# Nanobody changes against a cupin mannose-6-phosphate isomerase

The target was mannose-6-phosphate isomerase from Thiohalomonas denitrificans.

Target sequence: MRTYTIMPENGFHVLGKSDRSEAATMVLEAGETTGGADNRHSGSDQWLYVLQGSGEATVGDASVGLTPGMLLLIEAGETHQVSASPDGPLQTLNFYAPPAY

Starting nanobody, numbered sequentially like the target: QVQLVESGGGSVQAGGSLRLSCAASGSISDFKTMGWFRQAPGKEREGVAALIVGIQFPYYADSVKGRFTVSLDNAKNTVYLQMNSLKPEDTALYYCAASLEIPSGILPPSEVDYWGQGTQVTVSA

This is the structural model for those sequences.
């Protein structure tokens, strides 16, 4: 059994992984964007949970506003981009299955 | 063999913009991080910007935040550094770098696995 205390810090931080899954925090500074037109999932699904803040995710051709408590599935092969609101940082907890990082 | 080839350097007046390119020979999908370093004459090489490949998560040195943007075009195996609002202090030889590691911040030189040869950026007052 392994336990982790989630203390989000600016940047992308792998918390831990097994052979089958991986957990990471991702904190985007206000107005920052990650992702893009390329689809660099190493064959992994990504579950993105919003801990704090707000922003927007674009997955393929669809977009959704991000707010605390949302859980987003980005399936393997889907292009995606995530942006923090200009008003503050976006803090997320992410799971990859299988590990991506 | 992986090679990193920088281009887009040159001379510009303060307040100007330049876009640096770094073409990788081979697949950049094997790299976990790509980034840009710079070295002014008589100074140590310093990290400027880094990008965690795949998620394209950017890191920036404090001195360039809000002015520089790092990005990746996977189809061209090319990482870019868009440099806006250039200052004379940005004058340096700029290096592309790649790593097999994910850093906890801007990419440190000790974690770089591959270096480019550099492209000169000169910003006149």
């Amino acid at each position: 059994m392994r336990t982790y205390t989630i203390m989000p810090e600016n940047g992308f931080h792998v918390l831990g992984k097994s052979d089958r899954s991986e957990a990471a925090t991702m904190v985007l500074e206000a107005g920052e964007t990650t992702g893009g037109a390329d689809n660099r999932h190493s064959g992994s699904d990504q579950w993105l949970y919003v801990l704090q803040g707000s922003g927007e995710a674009t997955v393929g051709d669809a977009s959704v506003g991000l707010t605390p408590g949302m859980l987003l599935l980005i399936e393997a092969g889907e292009t995606h981009q995530v942006s923090a609101s200009p008003d503050g940082p976006l803090q997320t907890l992410n799971f990859y299955a299988p590990p991506a990082y | 063999q992986v090679q990193l080839v920088e281009s887009g350097g040159g001379s510009v007046q303060a307040g100007g913009s330049l876009r640096l390119s770094c073409a990788a020979s081979g697949s950049i999908s094997d790299f976990k991080t790509m980034g840009w370093f710079r070295q002014a004459p008589g100074k140590e090489r310093e990290g400027v910007a880094a990008l965690i490949v795949g998620i394209q998560f950017p890191y920036y040195a404090d001195s360039v935040k809000g002015r520089f943007t790092v990005s990746l075009d996977n189809a061209k195996n090319t990482v870019y550094l868009q440099m806006n609002s250039l200052k004379p202090e940005d004058t340096a030889l700029y290096y592309c770098a790649a790593s097999l590691e994910i850093p906890s911040g801007i990419l440190p030189p000790s974690e770089v696995d591959y270096w480019g040869q550099g492209t000169q950026v000169t910003v006149s007052a």

All structures and outcomes here were computed, and none was confirmed by experiment.

## Ser29Thr and Phe57Tyr

Ser29Thr with Phe57Tyr left predicted binding about level. In CDR2, Tyr57 kept phenylalanine's packing against target Gly11, Phe12, Met26, Val27 and Leu28, adding hydrogen bonds to Asn10 and the Gly11 and Val27 backbones. Binder position 29, in CDR1, made no lasting contact either way. Neither change was kept.

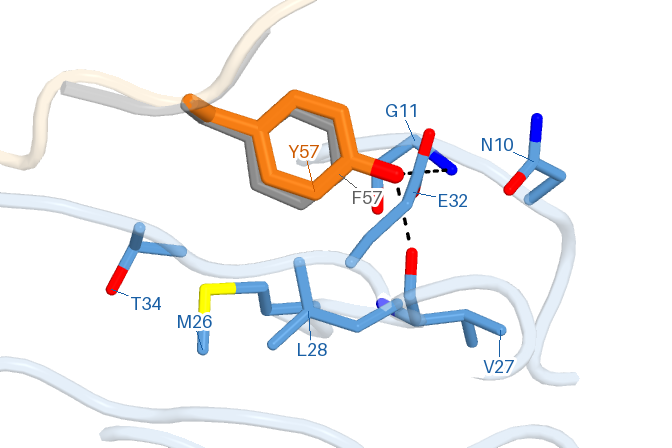
Phe57Tyr near target Gly11, Met26 and Val27, with the old side chain gray, the new one orange and target residues blue. The close-ups each come from a single predicted structure, whose polar contacts are dashed; only those that persist from model to model count as bonds in the text.

## Val53Pro and Ser104Arg

The calculation disfavored Val53Pro with Ser104Arg, and both were dropped. Val53 in CDR2 had only grazed target Tyr101, as Ser104 in CDR3 had target His13. The mutant could not be placed reliably; proline may have distorted CDR2, but arginine's bulk and charge could also have been responsible.

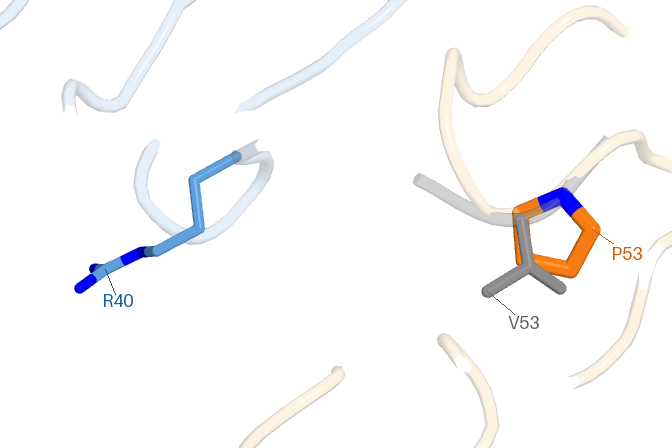
Val53Pro beside target Arg40.

## Tyr59Arg and Ser104Asn

Combining Tyr59Arg and Ser104Asn gave a poorer predicted binder with no dependable pose, so the parent sequence stayed. In CDR2, Tyr59 had rested on target Gly11 and hydrogen-bonded to the Phe12 backbone. Losing that fit seemed the likelier cause, although the changes were not separated.

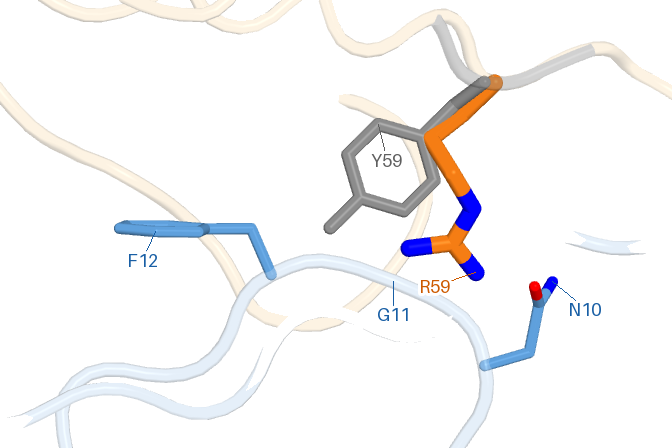
Tyr59Arg beside target Asn10, Gly11 and Phe12.

## Val53Ile and Gln56Asn

Val53Ile with Gln56Asn was predicted to boost binding, and this mutant became the parent sequence. Ile53 formed a backbone hydrogen bond to target Tyr101. The shorter Asn56 gave up glutamine's bonds to target Thr34 and Asp38, packed against Gly35 and Asn39, and took over binder Ile55's backbone bond with Gly35. CDR2 may have settled more comfortably against this target loop, through either change or both.

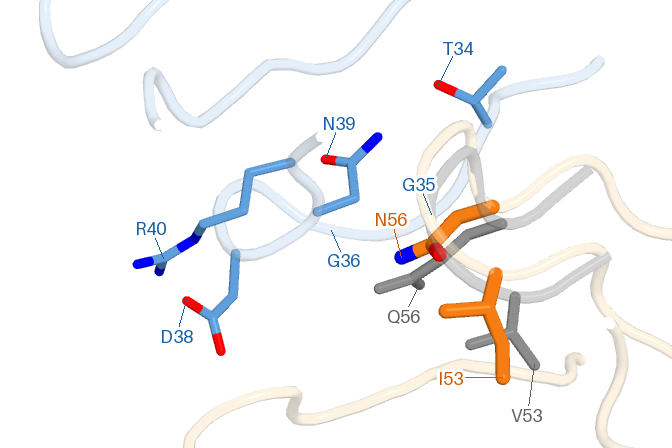
Gln56Asn and Val53Ile near target Gly35, Asp38, Asn39 and Arg40.

## Ile102Leu

The calculation was essentially indifferent to Ile102Leu, which was not adopted. This CDR3 residue still packed on target Tyr101 but lost Phe12. New contacts from binder Ile55 to target His41, and binder Asn74 to the target Asp38 backbone, may have compensated.

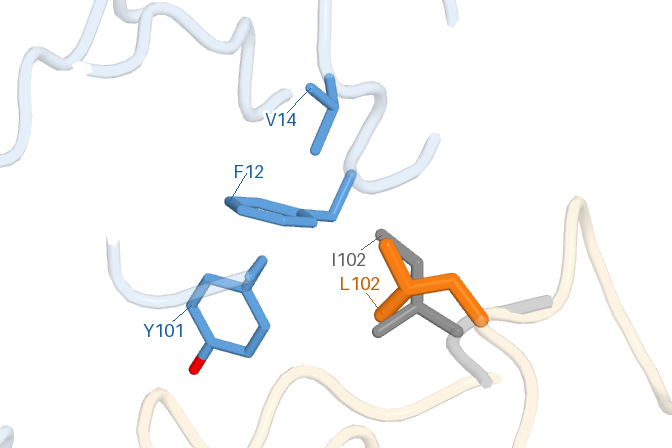
Ile102Leu beside target Phe12, Val14 and Tyr101.

## Asn56Gln and Pro58Tyr

Asn56Gln with Pro58Tyr was strongly disfavored by the calculation and discarded. Asn56 had lain against target Gly35 and Asn39, while Pro58 skimmed Glu32, Thr33 and Thr34; the mutant's placement was uncertain. Because the starting design accommodated Gln56, suspicion fell on swapping a rigid proline for bulky tyrosine.

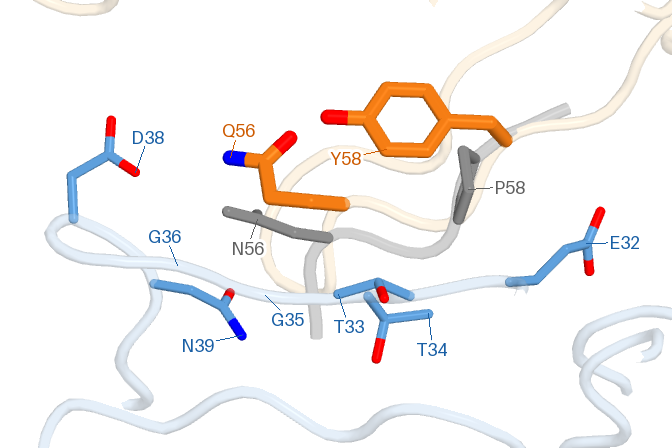
Asn56Gln and Pro58Tyr along the target loop from Glu32 to Asn39.

## Ile55Leu and Pro103Ile

Ile55Leu with Pro103Ile made a much poorer predicted binder, and neither was retained. Ile55 had packed against target Phe12, Met26 and Tyr101, whereas Pro103 only brushed Phe12. No reliable complex emerged. Leucine's different branching might have fitted badly, or CDR3 might have needed proline's stiffness.

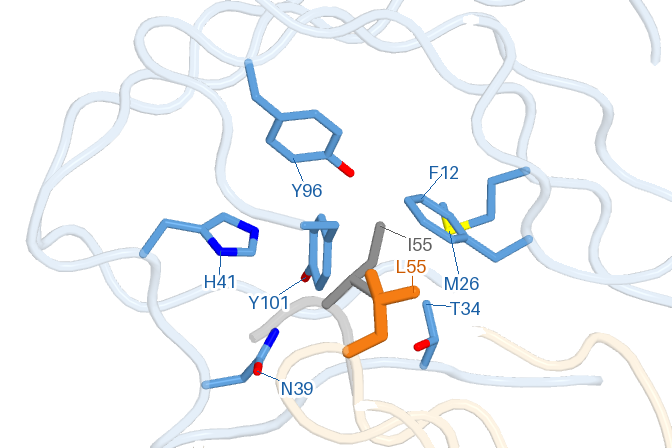
Ile55Leu among target Phe12, Met26, His41 and Tyr101.

## Phe57Tyr and Pro108Leu

The calculation favored Phe57Tyr with Pro108Leu, and both entered the parent sequence. Tyr57 again preserved the ring's packing while its hydroxyl reached the target backbone at Gly11 and Val27. In CDR3, position 108 had no persistent contact before or after. Since Tyr57 had brought no clear gain alongside Ser29Thr, its hydrogen bonds alone could not be credited.

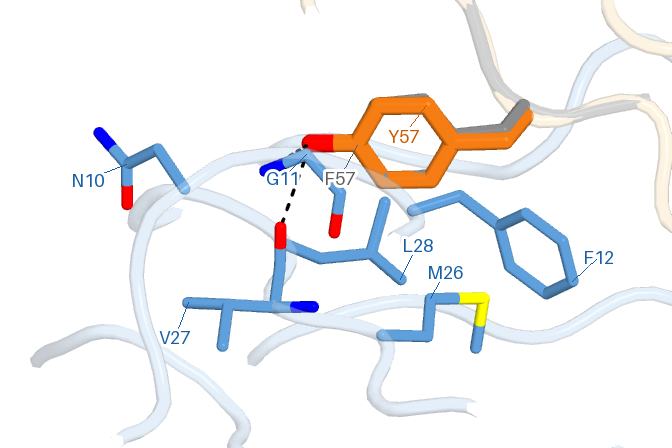
Phe57Tyr against target Gly11, Phe12, Met26, Val27 and Leu28.

## Leu51His and Tyr59Leu

Predicted binding fell steeply with Leu51His and Tyr59Leu, so both were dropped. Leu51 in CDR2 had scarcely reached target Gly35, and the mutant lacked a trustworthy pose. Leucine at 59 could not supply tyrosine's side-chain hydrogen bond to target Phe12, though the more polar His51 may also have unsettled the loop.

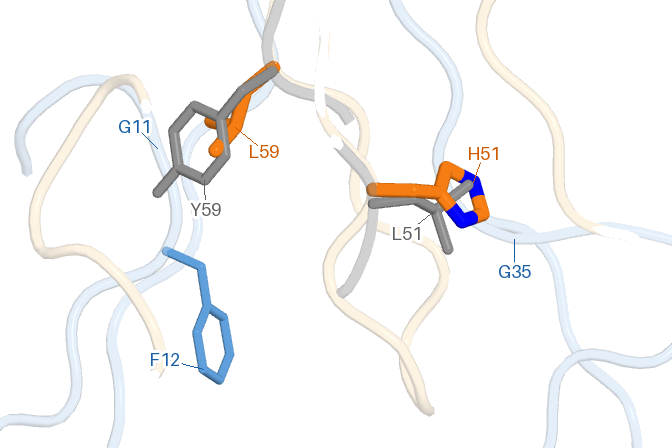
Tyr59Leu and Leu51His near target Gly11, Phe12 and Gly35.

## Tyr57Gln

Tyr57Gln alone was predicted to diminish binding severely and was rejected. The mutant could not be docked with confidence. Glutamine can form hydrogen bonds, but it probably could not replace a broad ring lying against target Phe12, Met26, Val27 and Leu28.

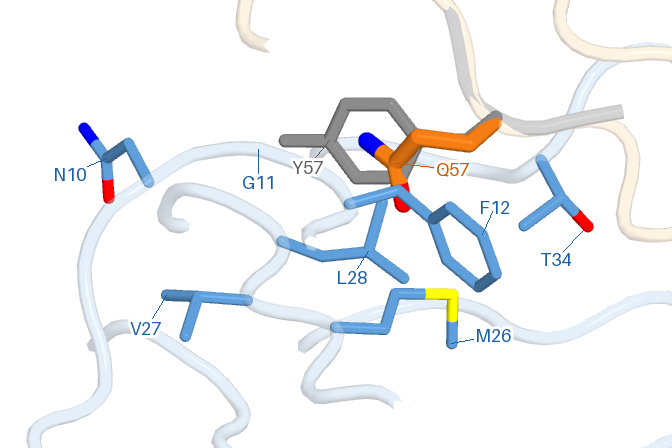
Tyr57Gln, laid onto the parent sequence's pose, near target Phe12, Met26, Val27 and Leu28.

## Gly54Ala and Tyr57Phe

Gly54Ala with Tyr57Phe yielded a far poorer predicted binder, without a credible pose, and the parent sequence stood. Gly54 had bonded backbone to backbone with target Arg40, and Phe57 lacked the hydroxyl that reached target Gly11 and Val27. Earlier designs accommodated Phe57, suggesting, without proof, that position 54 had no room for even a methyl group.

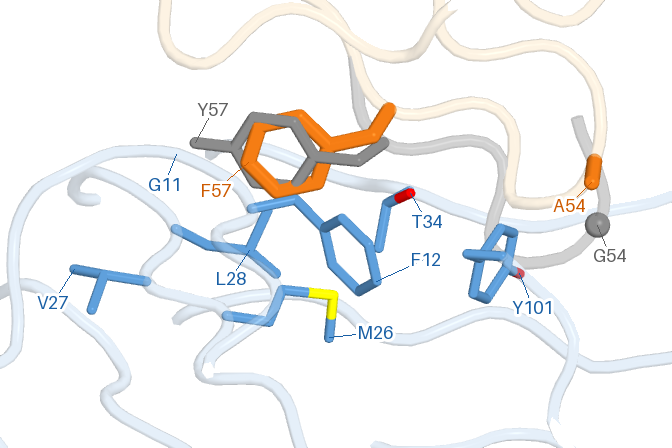
Tyr57Phe and Gly54Ala near target Phe12, Met26, Val27 and Tyr101.

## Tyr59Lys

The calculation heavily disfavored Tyr59Lys, which was not kept. No convincing complex was modelled. A flexible, charged chain was presumably a poor substitute for a flat ring that covered target Gly11 and held a hydroxyl against the Phe12 backbone.

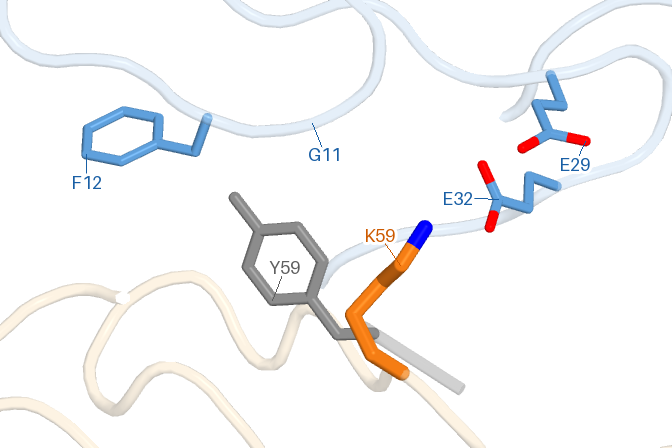
Tyr59Lys near target Gly11, Phe12, Glu29 and Glu32.

## Tyr59Asn

Tyr59Asn was predicted to diminish binding and was set aside. Probably too short to reach target Gly11 and Phe12, asparagine made no stable contact. Backbone bonds from binder Gly54 to target Arg40 and binder Ile55 to target Asn39 also disappeared, suggesting that Tyr59 helped position the whole loop.

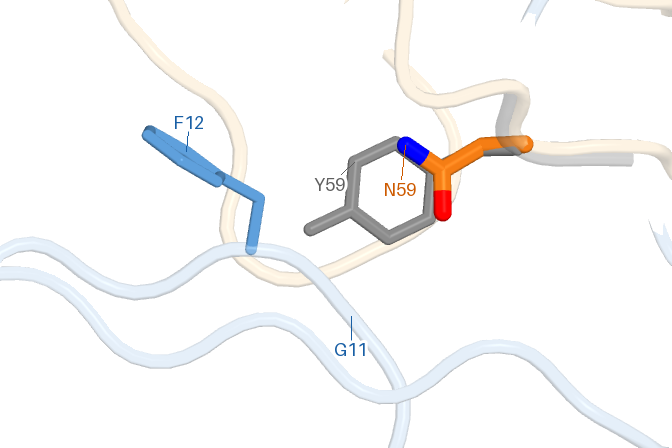
Tyr59Asn beside target Gly11 and Phe12.

## Gly54Asp and Ile55His

Gly54Asp with Ile55His was sharply disfavored by the calculation, and neither was carried forward. The pose became unreliable. Aspartate may have crowded the backbone's approach to target Arg40, while histidine put a polar ring where isoleucine had packed against target Phe12, Met26 and Tyr101. Either could have accounted for the loss.

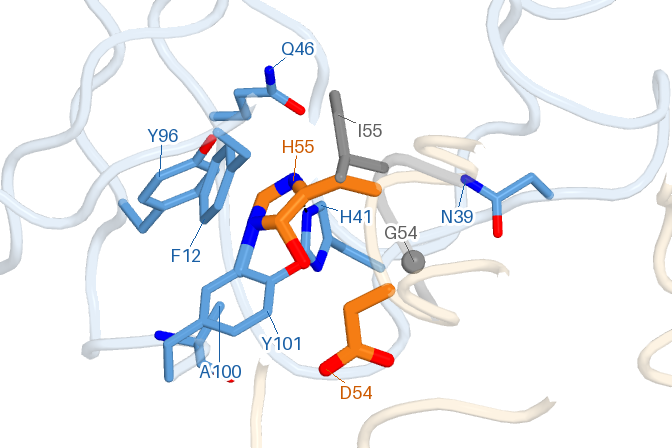
Ile55His and Gly54Asp near target Phe12, Asn39, His41 and Tyr101.

## Asn56Gly

Asn56Gly produced a much better predicted binder and became the parent sequence. Glycine kept the backbone bond with target Gly35 but shed asparagine's side-chain contacts with Gly35 and Asn39. Binder Gly54 gained a backbone bond to target His80, while binder Ile55 lost its bond to target Asn39. Removing the side chain may have relieved crowding or allowed an easier turn.

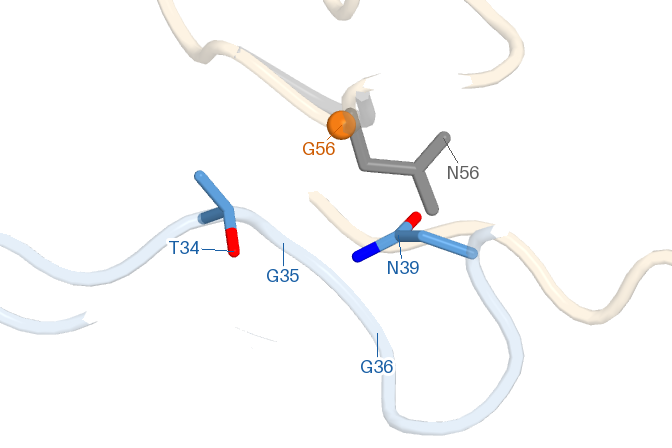
Asn56Gly beside target Thr34, Gly35, Gly36 and Asn39.

## Ile102Leu with Gly56 present

Ile102Leu again made little difference to predicted binding and was not adopted. This time leucine matched isoleucine's packing on both target Phe12 and Tyr101. Binder Lys32 and Ser71 gained contacts with target Tyr101 and Gly35, respectively, without evident benefit.

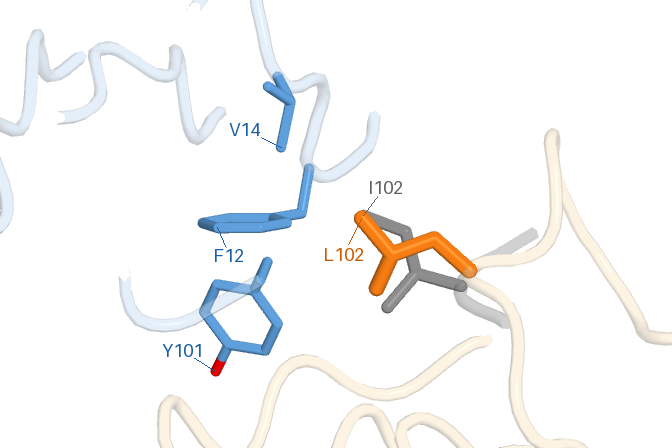
Ile102Leu near target Phe12, Val14 and Tyr101.

## The best design and what the predictions favored

The best design carried Val53Ile, Gln56Gly, Phe57Tyr and Pro108Leu. It was a far better predicted binder than the start, with a confidently modelled interface.

Final sequence: QVQLVESGGGSVQAGGSLRLSCAASGSISDFKTMGWFRQAPGKEREGVAALIIGIGYPYYADSVKGRFTVSLDNAKNTVYLQMNSLKPEDTALYYCAASLEIPSGILLPSEVDYWGQGTQVTVSA

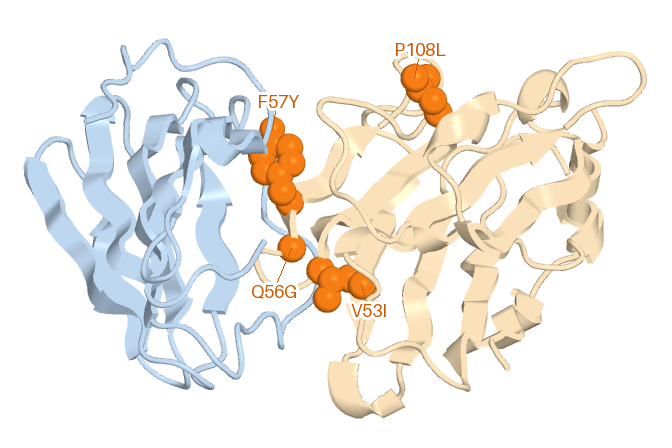
The final complex, with the target pale blue, the binder pale orange and side chains differing from the start as orange spheres.

CDR2 carried most of the interface. The predictions favored an aromatic ring at binder position 57, against the target strands bearing Phe12 and Met26 to Leu28, and tyrosine at 59, over Gly11. Binder Ile52, Ile55 and Ile102 supplied hydrophobic packing around target Phe12, with leucine serving about equally at 102. In the framework, Lys65 formed a salt bridge with target Glu29 and Asn74 bonded to target Asp38, although binder Asp73 remained close to that like charge.

Near target Gly35 and Arg40, the predictions favored backbone contact, with glycine at binder position 56 and probably at 54. They argued against glutamine at 57 and against replacing Tyr59. Replacing Gly54, Ile55 or Pro58, or putting proline at 53, also looked risky, though each was tested only alongside another change.